The target is phosphoglycolate phosphatase from Bacteria: MRFKTNIVIFDLDGTLIDSSPDIVHCANLALRELGLSPITIEQAKKGIGPGSEKFTRMMLPRGEENRAEEFLRLYRSFYIERCTRGTRLYPGVKDVLERLGKFTLVLTTNKPRYMAEKILRHFGLWEYFGLCLGPEDVSNPKPDPEMICKALNHLGEVPQTAMVVGDTCNDILAGKRAGTKTCAVTYGYSSRQLLQKEEPDFIIDRLTDLIGLLDGEQRTF
The starting binder, a 67-residue minibinder, is: MSKEERRKELKEEISARYENLERQFKVFVKRAASGNIDEYILKQHLRYFKHRAKSLKKLRKELKKLE

The predicted pose of the binder on its target:
Amino acid sequence: MRFKTNIVIFDLDGTLIDSSPDIVHCANLALRELGLSPITIEQAKKGIGPGSEKFTRMMLPRGEENRAEEFLRLYRSFYIERCTRGTRLYPGVKDVLERLGKFTLVLTTNKPRYMAEKILRHFGLWEYFGLCLGPEDVSNPKPDPEMICKALNHLGEVPQTAMVVGDTCNDILAGKRAGTKTCAVTYGYSSRQLLQKEEPDFIIDRLTDLIGLLDGEQRTF
Amino acid sequence: MSKEERRKELKEEISARYENLERQFKVFVKRAASGNIDEYILKQHLRYFKHRAKSLKKLRKELKKLE
């Protein structure tokens, strides 16, 4: 049975913004402070999305795991001051958010919410979201469904009326575990192959495709 | 697209946005009345309602121009 979609839940990094330039720059600033060799943007991208533990593991060289807390502290001190310098919106994001005005828009991210807020305000997007949740708001980050379930509870919605839109397996898994519909975007930080393994309900190559997708959902209701 | 087709689209869009806003406002009132709402979440909802009201006003202005 299909339910009318009332709420669209977005990830941030790799879905609405390409934050990788600022992330890799700040990761390399932290690595330099620790006397460690820099990493490439391609390496950094593999750590974007899963949360701070995997992020740190992907950034640090093998054998340097004991530096994890110091790395993360340094990284965050650099990132909060630089997170809007190289970061860009993906094509069509503002237009899509404006055109989805018949839905409640929500953000759920494994990025610290205070950082997400700063970035969204910089791009003039903060006002589009009725609710924004991050790791500060939950015990268990994505792919645990807690963040999505908490958002739905706050908004008085059941999972069947929600669609989760994200670029990594963490988003798809969190949505499926919460019982929502799931839509993967291919232009972010995970390959189509990896996303397909999680069997999202939809896969789209451009965020603007979401408008037609949701229009089709509403007509069948 | 004809002006009449655009007018129909705008009317349907305005109705759909109003329906969503009304539904979410009712949920918000119930939560606020129960005292079960975090200050940060309250601020987010109020900001959201203000933004959506402004968006509806813009659409109504566009519709009036097509008369």
């Amino acid at each position: 049975m299909r339910f009318k979609t009332n709420i669209v839940i977005f990830d941030l990094d790799g879905t609405l913004i390409d934050s990788s330039p600022d992330i890799v720059h700040c990761a390399n600033l932290a690595l330099r402070e620790l006397g460690l060799s820099p990493i490439t943007i391609e390496q950094a991208k593999k750590g974007i999305g899963p949360g701070s533990e995997k992020f740190t593991r992907m950034m640090l060289p093998r054998g340097e795991e004991n530096r994890a807390e110091e790395f993360l502290r340094l990284y965050r001190s650099f990132y909060i001051e630089r997170c809007t310098r190289g970061t860009r919106l993906y094509p069509g994001v503002k237009d899509v958010l404006e055109r989805l005005g018949k839905f409640t828009l929500v953000l759920t991210t494994n990025k610290p919410r205070y950082m997400a807020e700063k970035i969204l305000r910089h791009f003039g997007l903060w006002e589009y979201f009725g609710l924004c949740l991050g790791p500060e708001d939950v015990s268990n980050p994505k792919p645990d469904p807690e963040m999505i379930c908490k958002a739905l509870n706050h908004l008085g919605e059941v999972p069947q009326t929600a669609m989760v839109v994200g670029d990594t397996c963490n988003d798809i898994l969190a949505g499926k575990r919460a019982g929502t519909k799931t839509c993967a975007v291919t232009y972010g930080y995970s390959s189509r192959q990896l996303l397909q393994k999680e069997e999202p309900d939809f896969i789209i190559d451009r965020l603007t495709d979401l408008i037609g997708l949701l229009d089709g959902e509403q007509r069948t209701f | 697209m004809s002006k009449e087709e655009r007018r129909k689209e705008l009317k349907e869009e305005i109705s759909a946005r109003y329906e969503n806003l009304e539904r979410q406002f009712k949920v918000f009132v119930k939560r606020a009345a129960s005292g079960n709402i975090d200050e940060y979440i309250l601020k987010q909802h109020l900001r959201y309602f203000k933004h959506r009201a402004k968006s509806l006003k813009k659409l109504r202005k566009e519709l009036k121009k097509l008369e």

Structures and outcomes alike are computed, not measured, so every binding effect described here is a prediction.

The first design makes the swap H45Q, in the binder's helix 2, and it comes out ahead of the starting binder in the prediction. H45 hydrogen-bonds to the backbone of the target's G130, whereas Q45 only grazes G130 and L155. Elsewhere, the binder's N20 gains a hydrogen bond to the backbone of the target's N6, while R52 loses its packing on G101 and its bond to the backbone of F103. The contacts do not account for the gain, since the new side chain touches less than the old. H45Q is carried forward and becomes the reference.

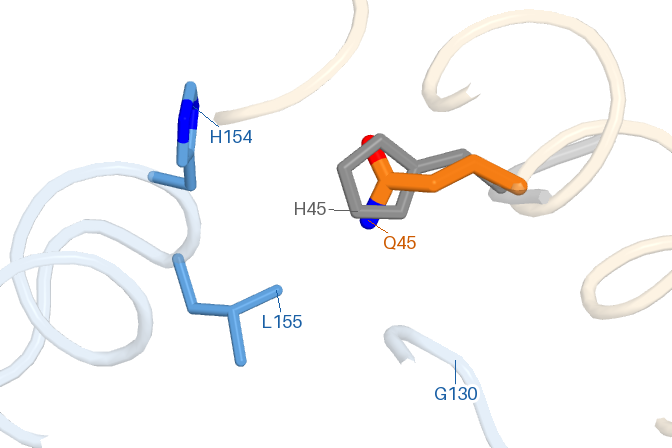
Close-up of H45Q, with the old side chain in gray, the new one in orange and the target's G130, H154 and L155 in blue. Throughout, dashed lines are the polar contacts of just the one model drawn; the text follows the consensus of the predictions, so the two can differ.

The next design swaps R52Q, also in helix 2, and is predicted to be level with the reference. R52 hydrogen-bonds to the backbone of the target's G101, and Q52 does the same. Away from the swap, N20 and R23 both lose their hydrogen bonds to the target's N6. Glutamine is shorter than arginine and uncharged but still polar, which probably explains why it can stand in here. The reference stays as it was.

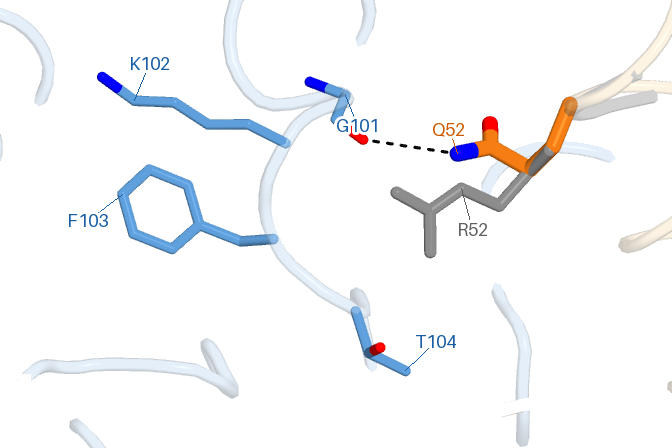
Close-up of R52Q beside the target's G101, K102, F103 and T104.

V27K, in the binder's helix 1, gives a design that finishes even with the reference in the prediction. V27 packs on the target's L155. K27 gives up that greasy contact and instead hydrogen-bonds to the backbone of G156, packs on G156 and forms a salt bridge with E157. At the same time R23 loses its contacts with N6. A plausible reading is that the new charge pairing roughly pays for the lost hydrophobic contact. The reference is unchanged.

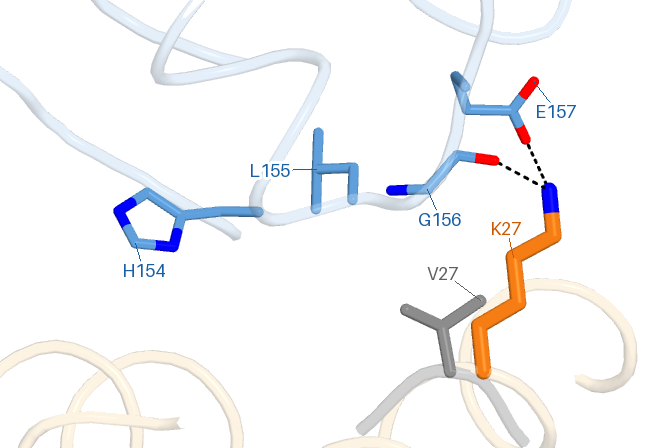
Close-up of V27K beside the target's H154, L155, G156 and E157.

At the same position, V27Y also comes out about equal to the reference in the prediction. Y27 keeps the packing on the target's L155, extends it to G156 and hydrogen-bonds to the backbone of N153. The binder's Y48 also picks up packing on T104. More contact does not bring a better predicted result, and the contacts do not say why. With valine, lysine and tyrosine all level, this edge of the site looks permissive. The reference is kept.

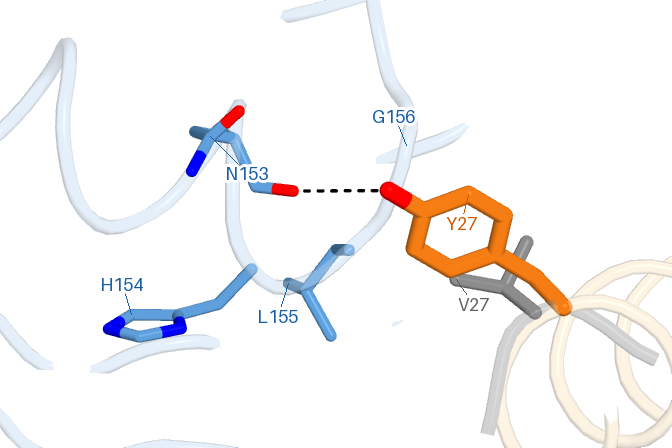
Close-up of V27Y beside the target's N153, H154, L155 and G156.

The swap R17T, near the start of helix 1, comes out behind the reference in the prediction. R17 hydrogen-bonds to the backbone of the target's E98 and packs on G101 and K102. T17 makes no such bond and only skims G101 and K102. N20 loses its hydrogen bond to the backbone of N6 as well, although R52 regains packing on G101. Threonine is probably too short to replace what the long arginine does here. The design is not carried forward.

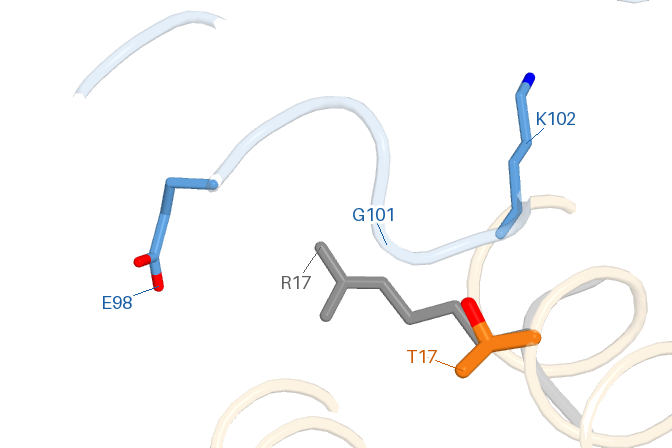
Close-up of R17T beside the target's E98, G101 and K102.

The next design combines R23K and Q24E, neighbors in helix 1, and falls behind the reference in the prediction. R23 contacts the target's N6 and forms a salt bridge with E157; K23 keeps only the salt bridge. Q24 packs on T104 and L155 and hydrogen-bonds to the backbone of L155 and to E157; E24 holds on to T104 alone. Contacts from E19 to K4 and from N20 to N6 and F103 disappear too. Glutamate brings a negative charge near the target's own E157, which may contribute, but the two swaps are not separated. The reference stands.

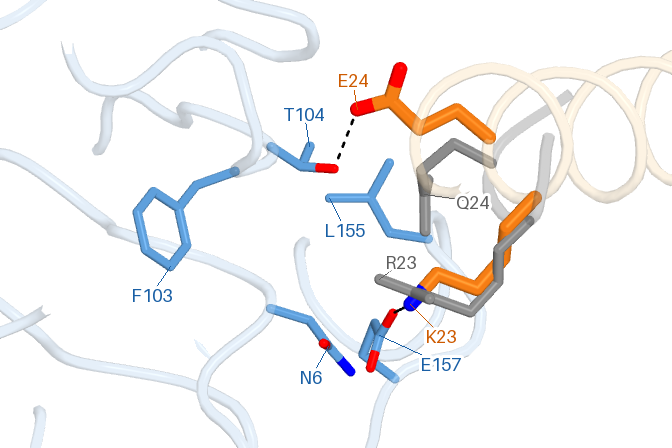
Close-up of R23K and Q24E beside the target's N6, F103, T104, L155 and E157.

R52M returns to helix 2, and the resulting design is predicted to be on a par with the reference. R52's hydrogen bond to the backbone of the target's G101 is replaced by packing of M52 on the same residue. N20 shifts its hydrogen bonds from the backbone of N6 to the backbone of G101 and F103, while R23 loses its bond to N6 and Q24 its bond to E157. Methionine is long and flexible enough to reach G101 without a charge, which may be why little changes. The reference remains in place.

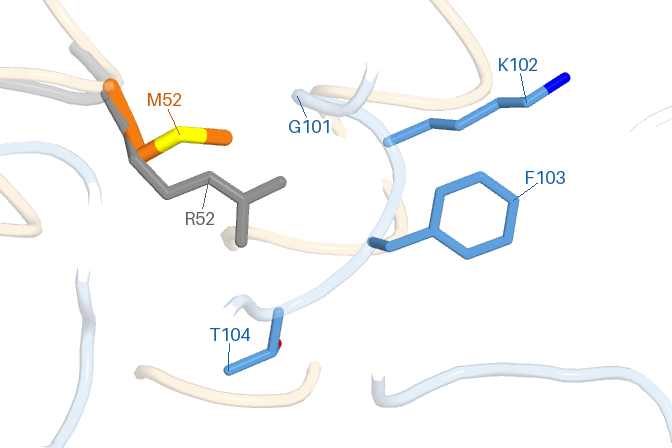
Close-up of R52M beside the target's G101, K102, F103 and T104.

Y40N is paired with Q45H, both in helix 2, the second undoing the swap already carried forward; together they come out behind the reference in the prediction. Y40 hydrogen-bonds to the target's R113 and E117 and packs on R113 and W126, but N40 only touches the edge of R113. H45, like Q45, makes slight contact with G130 and L155. R47 gains hydrogen bonds to the backbone of W126 and F129, which does not rescue the design. Losing the aromatic ring at position 40 may hurt, but histidine at 45 has already trailed glutamine, so the blame cannot be assigned. The reference is retained.

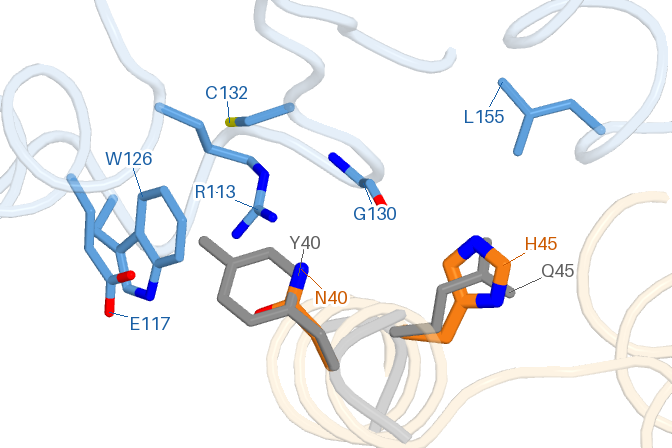
Close-up of Y40N and Q45H beside the target's R113, E117, W126, G130, C132 and L155.

Y40F changes the same tyrosine alone, and the design is level with the reference in the prediction. F40 still packs on the target's R113 and W126 but no longer hydrogen-bonds to R113 or E117. R23 also loses its contacts with N6, and Y48 gains packing on T104. The two side chains differ only by a hydroxyl group, so the shared aromatic ring probably supplies most of what this position contributes. The reference does not change.

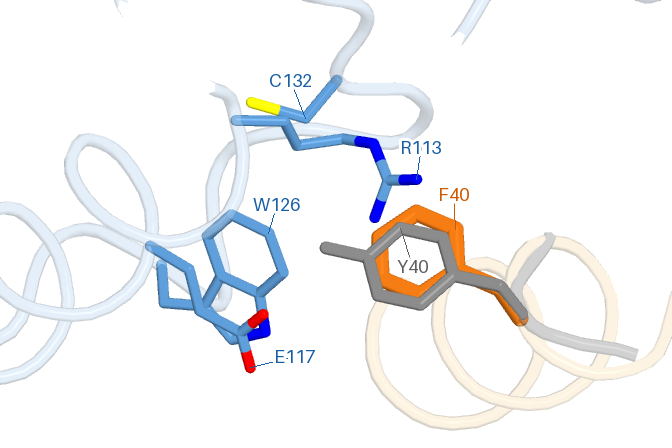
Close-up of Y40F beside the target's R113, E117, W126 and C132.

A design with two helix 2 swaps, Y48N and H51F, comes out ahead of the reference in the prediction. Y48 packs on the target's Y128, F129 and G130; N48 keeps the packing on F129 and G130 and adds hydrogen bonds to the backbone of E127 and Y128. F51 packs on E127 and Y128, just as H51 does. Elsewhere, R52 gains hydrogen bonds to the backbone of F103 and to T104, while R23 loses its contacts with N6. Asparagine's small polar side chain seems suited to the exposed backbone here, though the swaps came together and neither can claim the gain. Both are carried forward, and the reference now holds Q45, N48 and F51.

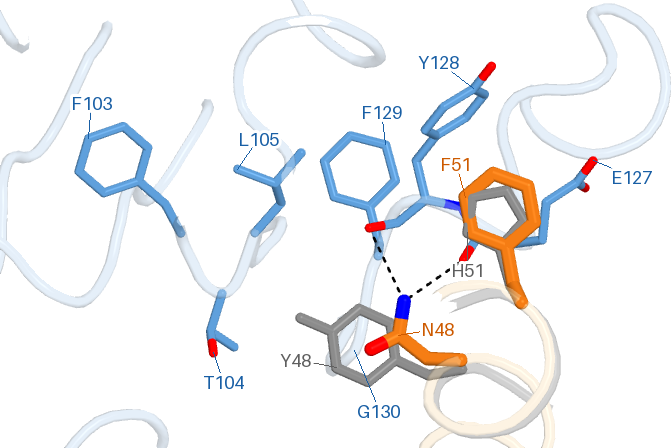
Close-up of Y48N and H51F beside the target's F103, T104, L105, E127, Y128, F129 and G130.

E22G, in helix 1, yields a design predicted to be no different from the new reference. Neither E22 nor G22 makes a steady contact with the target. Since the position lies outside the interface, removing its side chain would be expected to have little direct effect on binding. Glycine generally weakens helices, but no penalty shows here. The reference carries on unchanged.

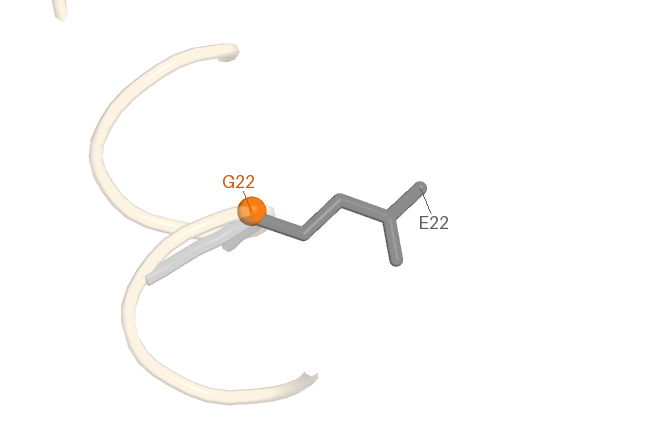
Close-up of E22G, with no target residue close enough to be drawn.

The next design joins L21F in helix 1 to Y40F in helix 2, and it ties with the reference in the prediction. Position 21 has no steady target contact with either side chain. F40 keeps its packing on the target's R113 but loses the hydrogen bonds to R113 and E117 and the packing on W126. An aromatic ring remains at position 40, which may be enough to hold the result steady. The reference stays.

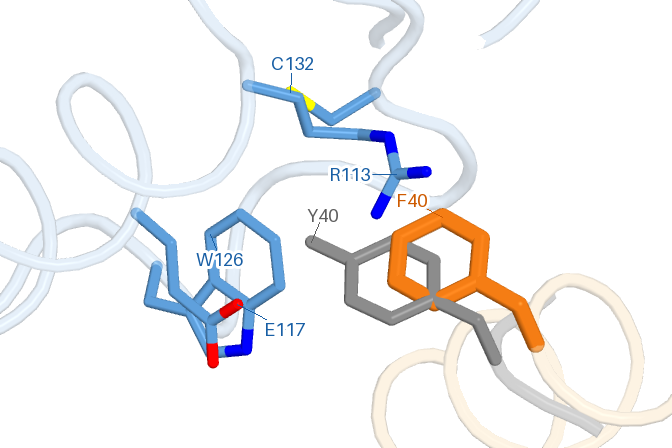
Close-up of Y40F beside the target's R113, E117, W126 and C132.

N20W in helix 1 is combined with R52L in helix 2, and this design comes out far behind the reference in the prediction. In the reference, N20 hydrogen-bonds to the backbone of the target's N6, K102 and T104 and to T104 itself, and packs on K102 and F103. R52 hydrogen-bonds to the backbone of G101 and F103 and to T104. For the variant, the model settles on no trustworthy placement against the target, so its new contacts cannot be read. Two hydrogen-bonding side chains give way to a bulky aromatic and a greasy one, a likely poor match for this polar patch, though the share of each is unknown. The reference holds.

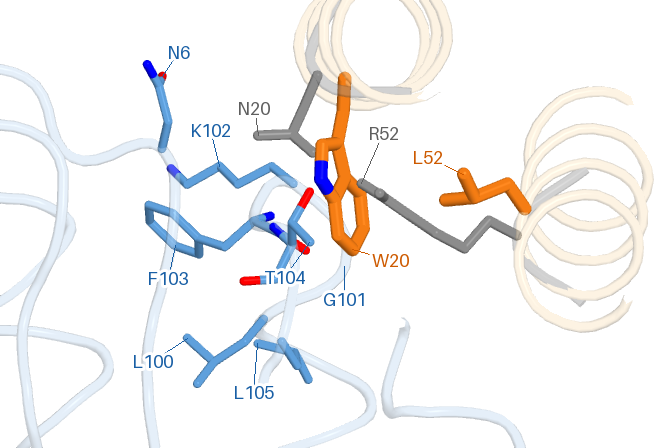
Close-up of N20W and R52L, with the variant laid onto the earlier design's pose, beside the target's N6, L100, G101, K102, F103, T104 and L105.

R31L, in helix 1, is tried together with R52Q, in helix 2, and the pair lands behind the reference in the prediction. L31 packs on the target's H154 as R31 does. Q52, however, merely brushes G101, losing the hydrogen bonds that R52 makes to the backbone of G101 and F103 and to T104. N20 also drops its bonds to the backbone of N6, K102 and T104, while R23 regains contact with N6. The lost polar contacts around position 52 are the likelier cause, but this design alone does not isolate them. The reference is not replaced.

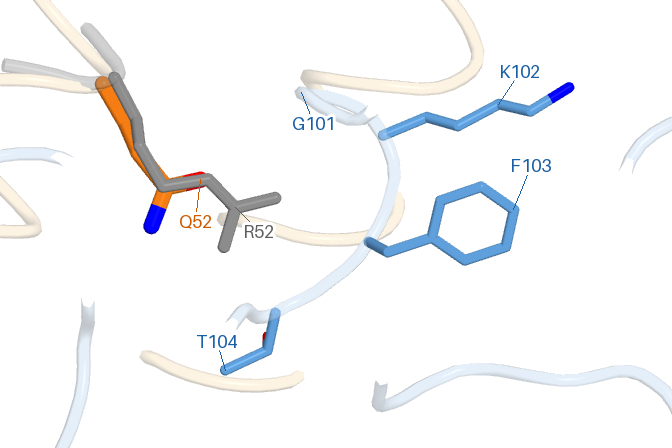
Close-up of R52Q beside the target's G101, K102, F103 and T104.

Y40F is now made alone on the current reference, and the prediction puts the two level. The hydrogen bonds from Y40 to the target's R113 and E117 go, as does the packing on W126, leaving F40 packed on R113. As before, the retained aromatic ring probably matters more than the hydroxyl. The reference is untouched.

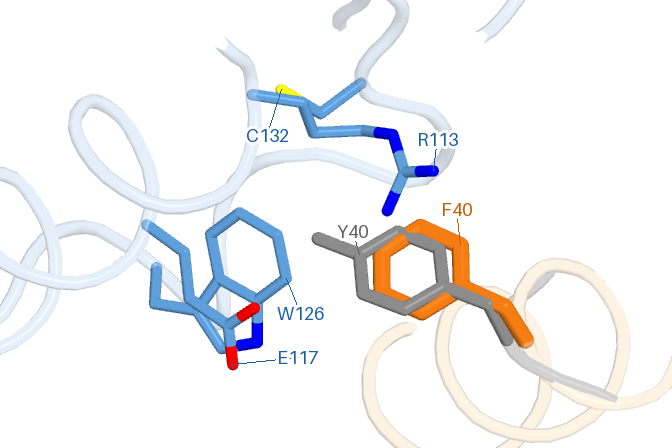
Close-up of Y40F beside the target's R113, E117, W126 and C132.

V27K is likewise repeated on the current reference, and again nothing separates the two in the prediction. V27's packing on the target's L155 gives way to packing on G156 and a hydrogen bond to its backbone. This time no salt bridge with E157 appears, so that pairing cannot be essential to the tie. The spot seems to accept either a greasy or a charged side chain. The reference persists.

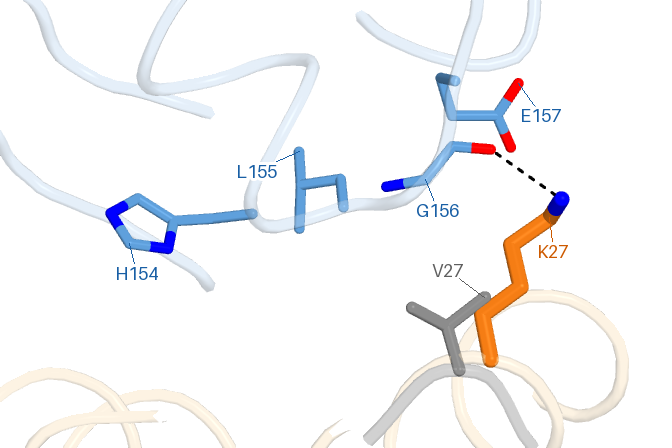
Close-up of V27K beside the target's H154, L155, G156 and E157.

The following design carries R31L, in helix 1, and D38E, in the loop between the helices, and it matches the reference in the prediction. L31 packs on the target's H154, as R31 does, and the binder's I37 now packs there too. D38 has no steady target contact, whereas E38 forms a salt bridge with K150 but sits close to the like-charged D137. That attraction and repulsion may largely cancel. The reference stays put.

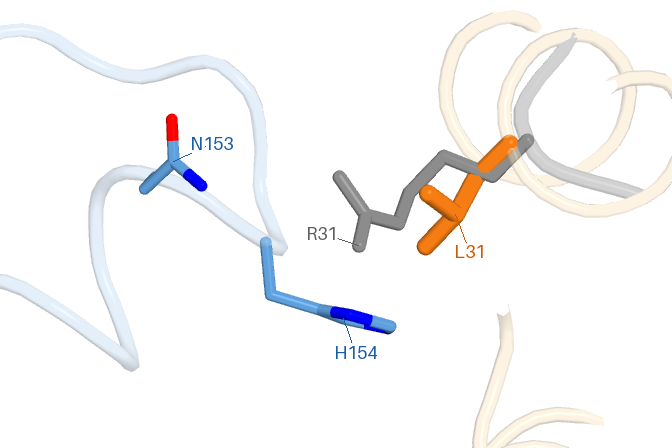
Close-up of R31L beside the target's N153 and H154.

R31L is next combined with Y40F, in helix 2, and the design shows no real difference from the reference in the prediction. L31 again packs on the target's H154. F40 keeps its packing on R113 and W126 without the hydrogen bonds to R113 and E117. Both swaps preserve the packing while giving up polar groups, which fits the unchanged result. The reference is kept.

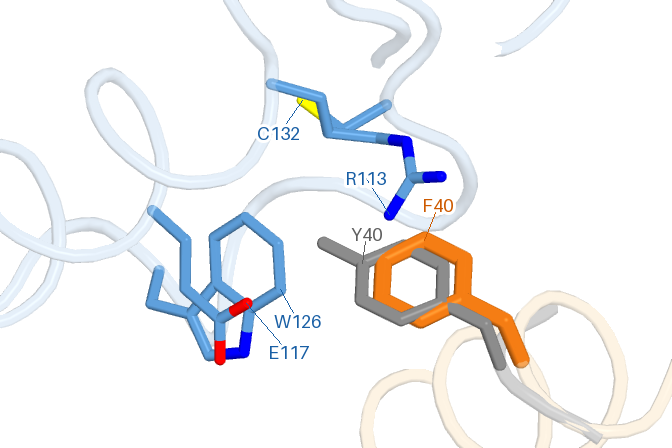
Close-up of Y40F beside the target's R113, E117, W126 and C132.

The best design overall is therefore the starting binder with H45Q, Y48N and H51F, predicted to bind better than the start: MSKEERRKELKEEISARYENLERQFKVFVKRAASGNIDEYILKQQLRNFKFRAKSLKKLRKELKKLE

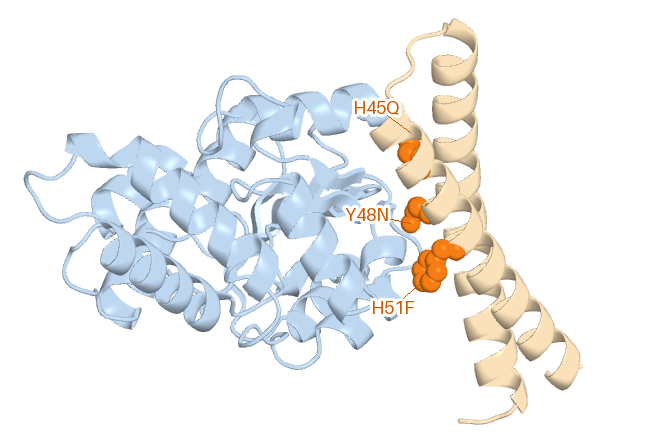
The whole final complex, with the target in pale blue, the binder in pale orange and the side chains that differ from the start as orange spheres.

Taken together, the predictions favor a binder that meets this target with two helices, one lying along the target's E98 to T104 stretch and L155, the other reaching R113 and the E127 to C132 stretch. In helix 1, position 17 favors a long, positively charged side chain that reaches the backbone of E98; a short threonine there is predicted to cost binding. Positions 20 and 24 appear to suit uncharged polar side chains that hydrogen-bond around T104 and L155, and R23 can pair with E157. The evidence at 20, 23 and 24 comes only from paired swaps, so it is suggestive.

In helix 2, position 40 favors an aromatic ring over R113, with or without a hydroxyl; asparagine there is doubtful, though it was tried only alongside another swap. Glutamine is favored over histidine at 45, for reasons the contacts do not reveal. Asparagine at 48 and phenylalanine at 51 are favored as a pair, the first bonding to the backbone of E127 and Y128, the second packing beside it. At 52, glutamine and methionine were level with arginine in the earlier reference, but once arginine bonds to F103 and T104 as well as G101, keeping it looks safer.

Positions 27 and 31 tolerate quite different side chains, and 22 has no steady contact, so changes there are expected to gain little. What the predictions most clearly advise against is replacing the polar pair N20 and R52 together with large or greasy residues.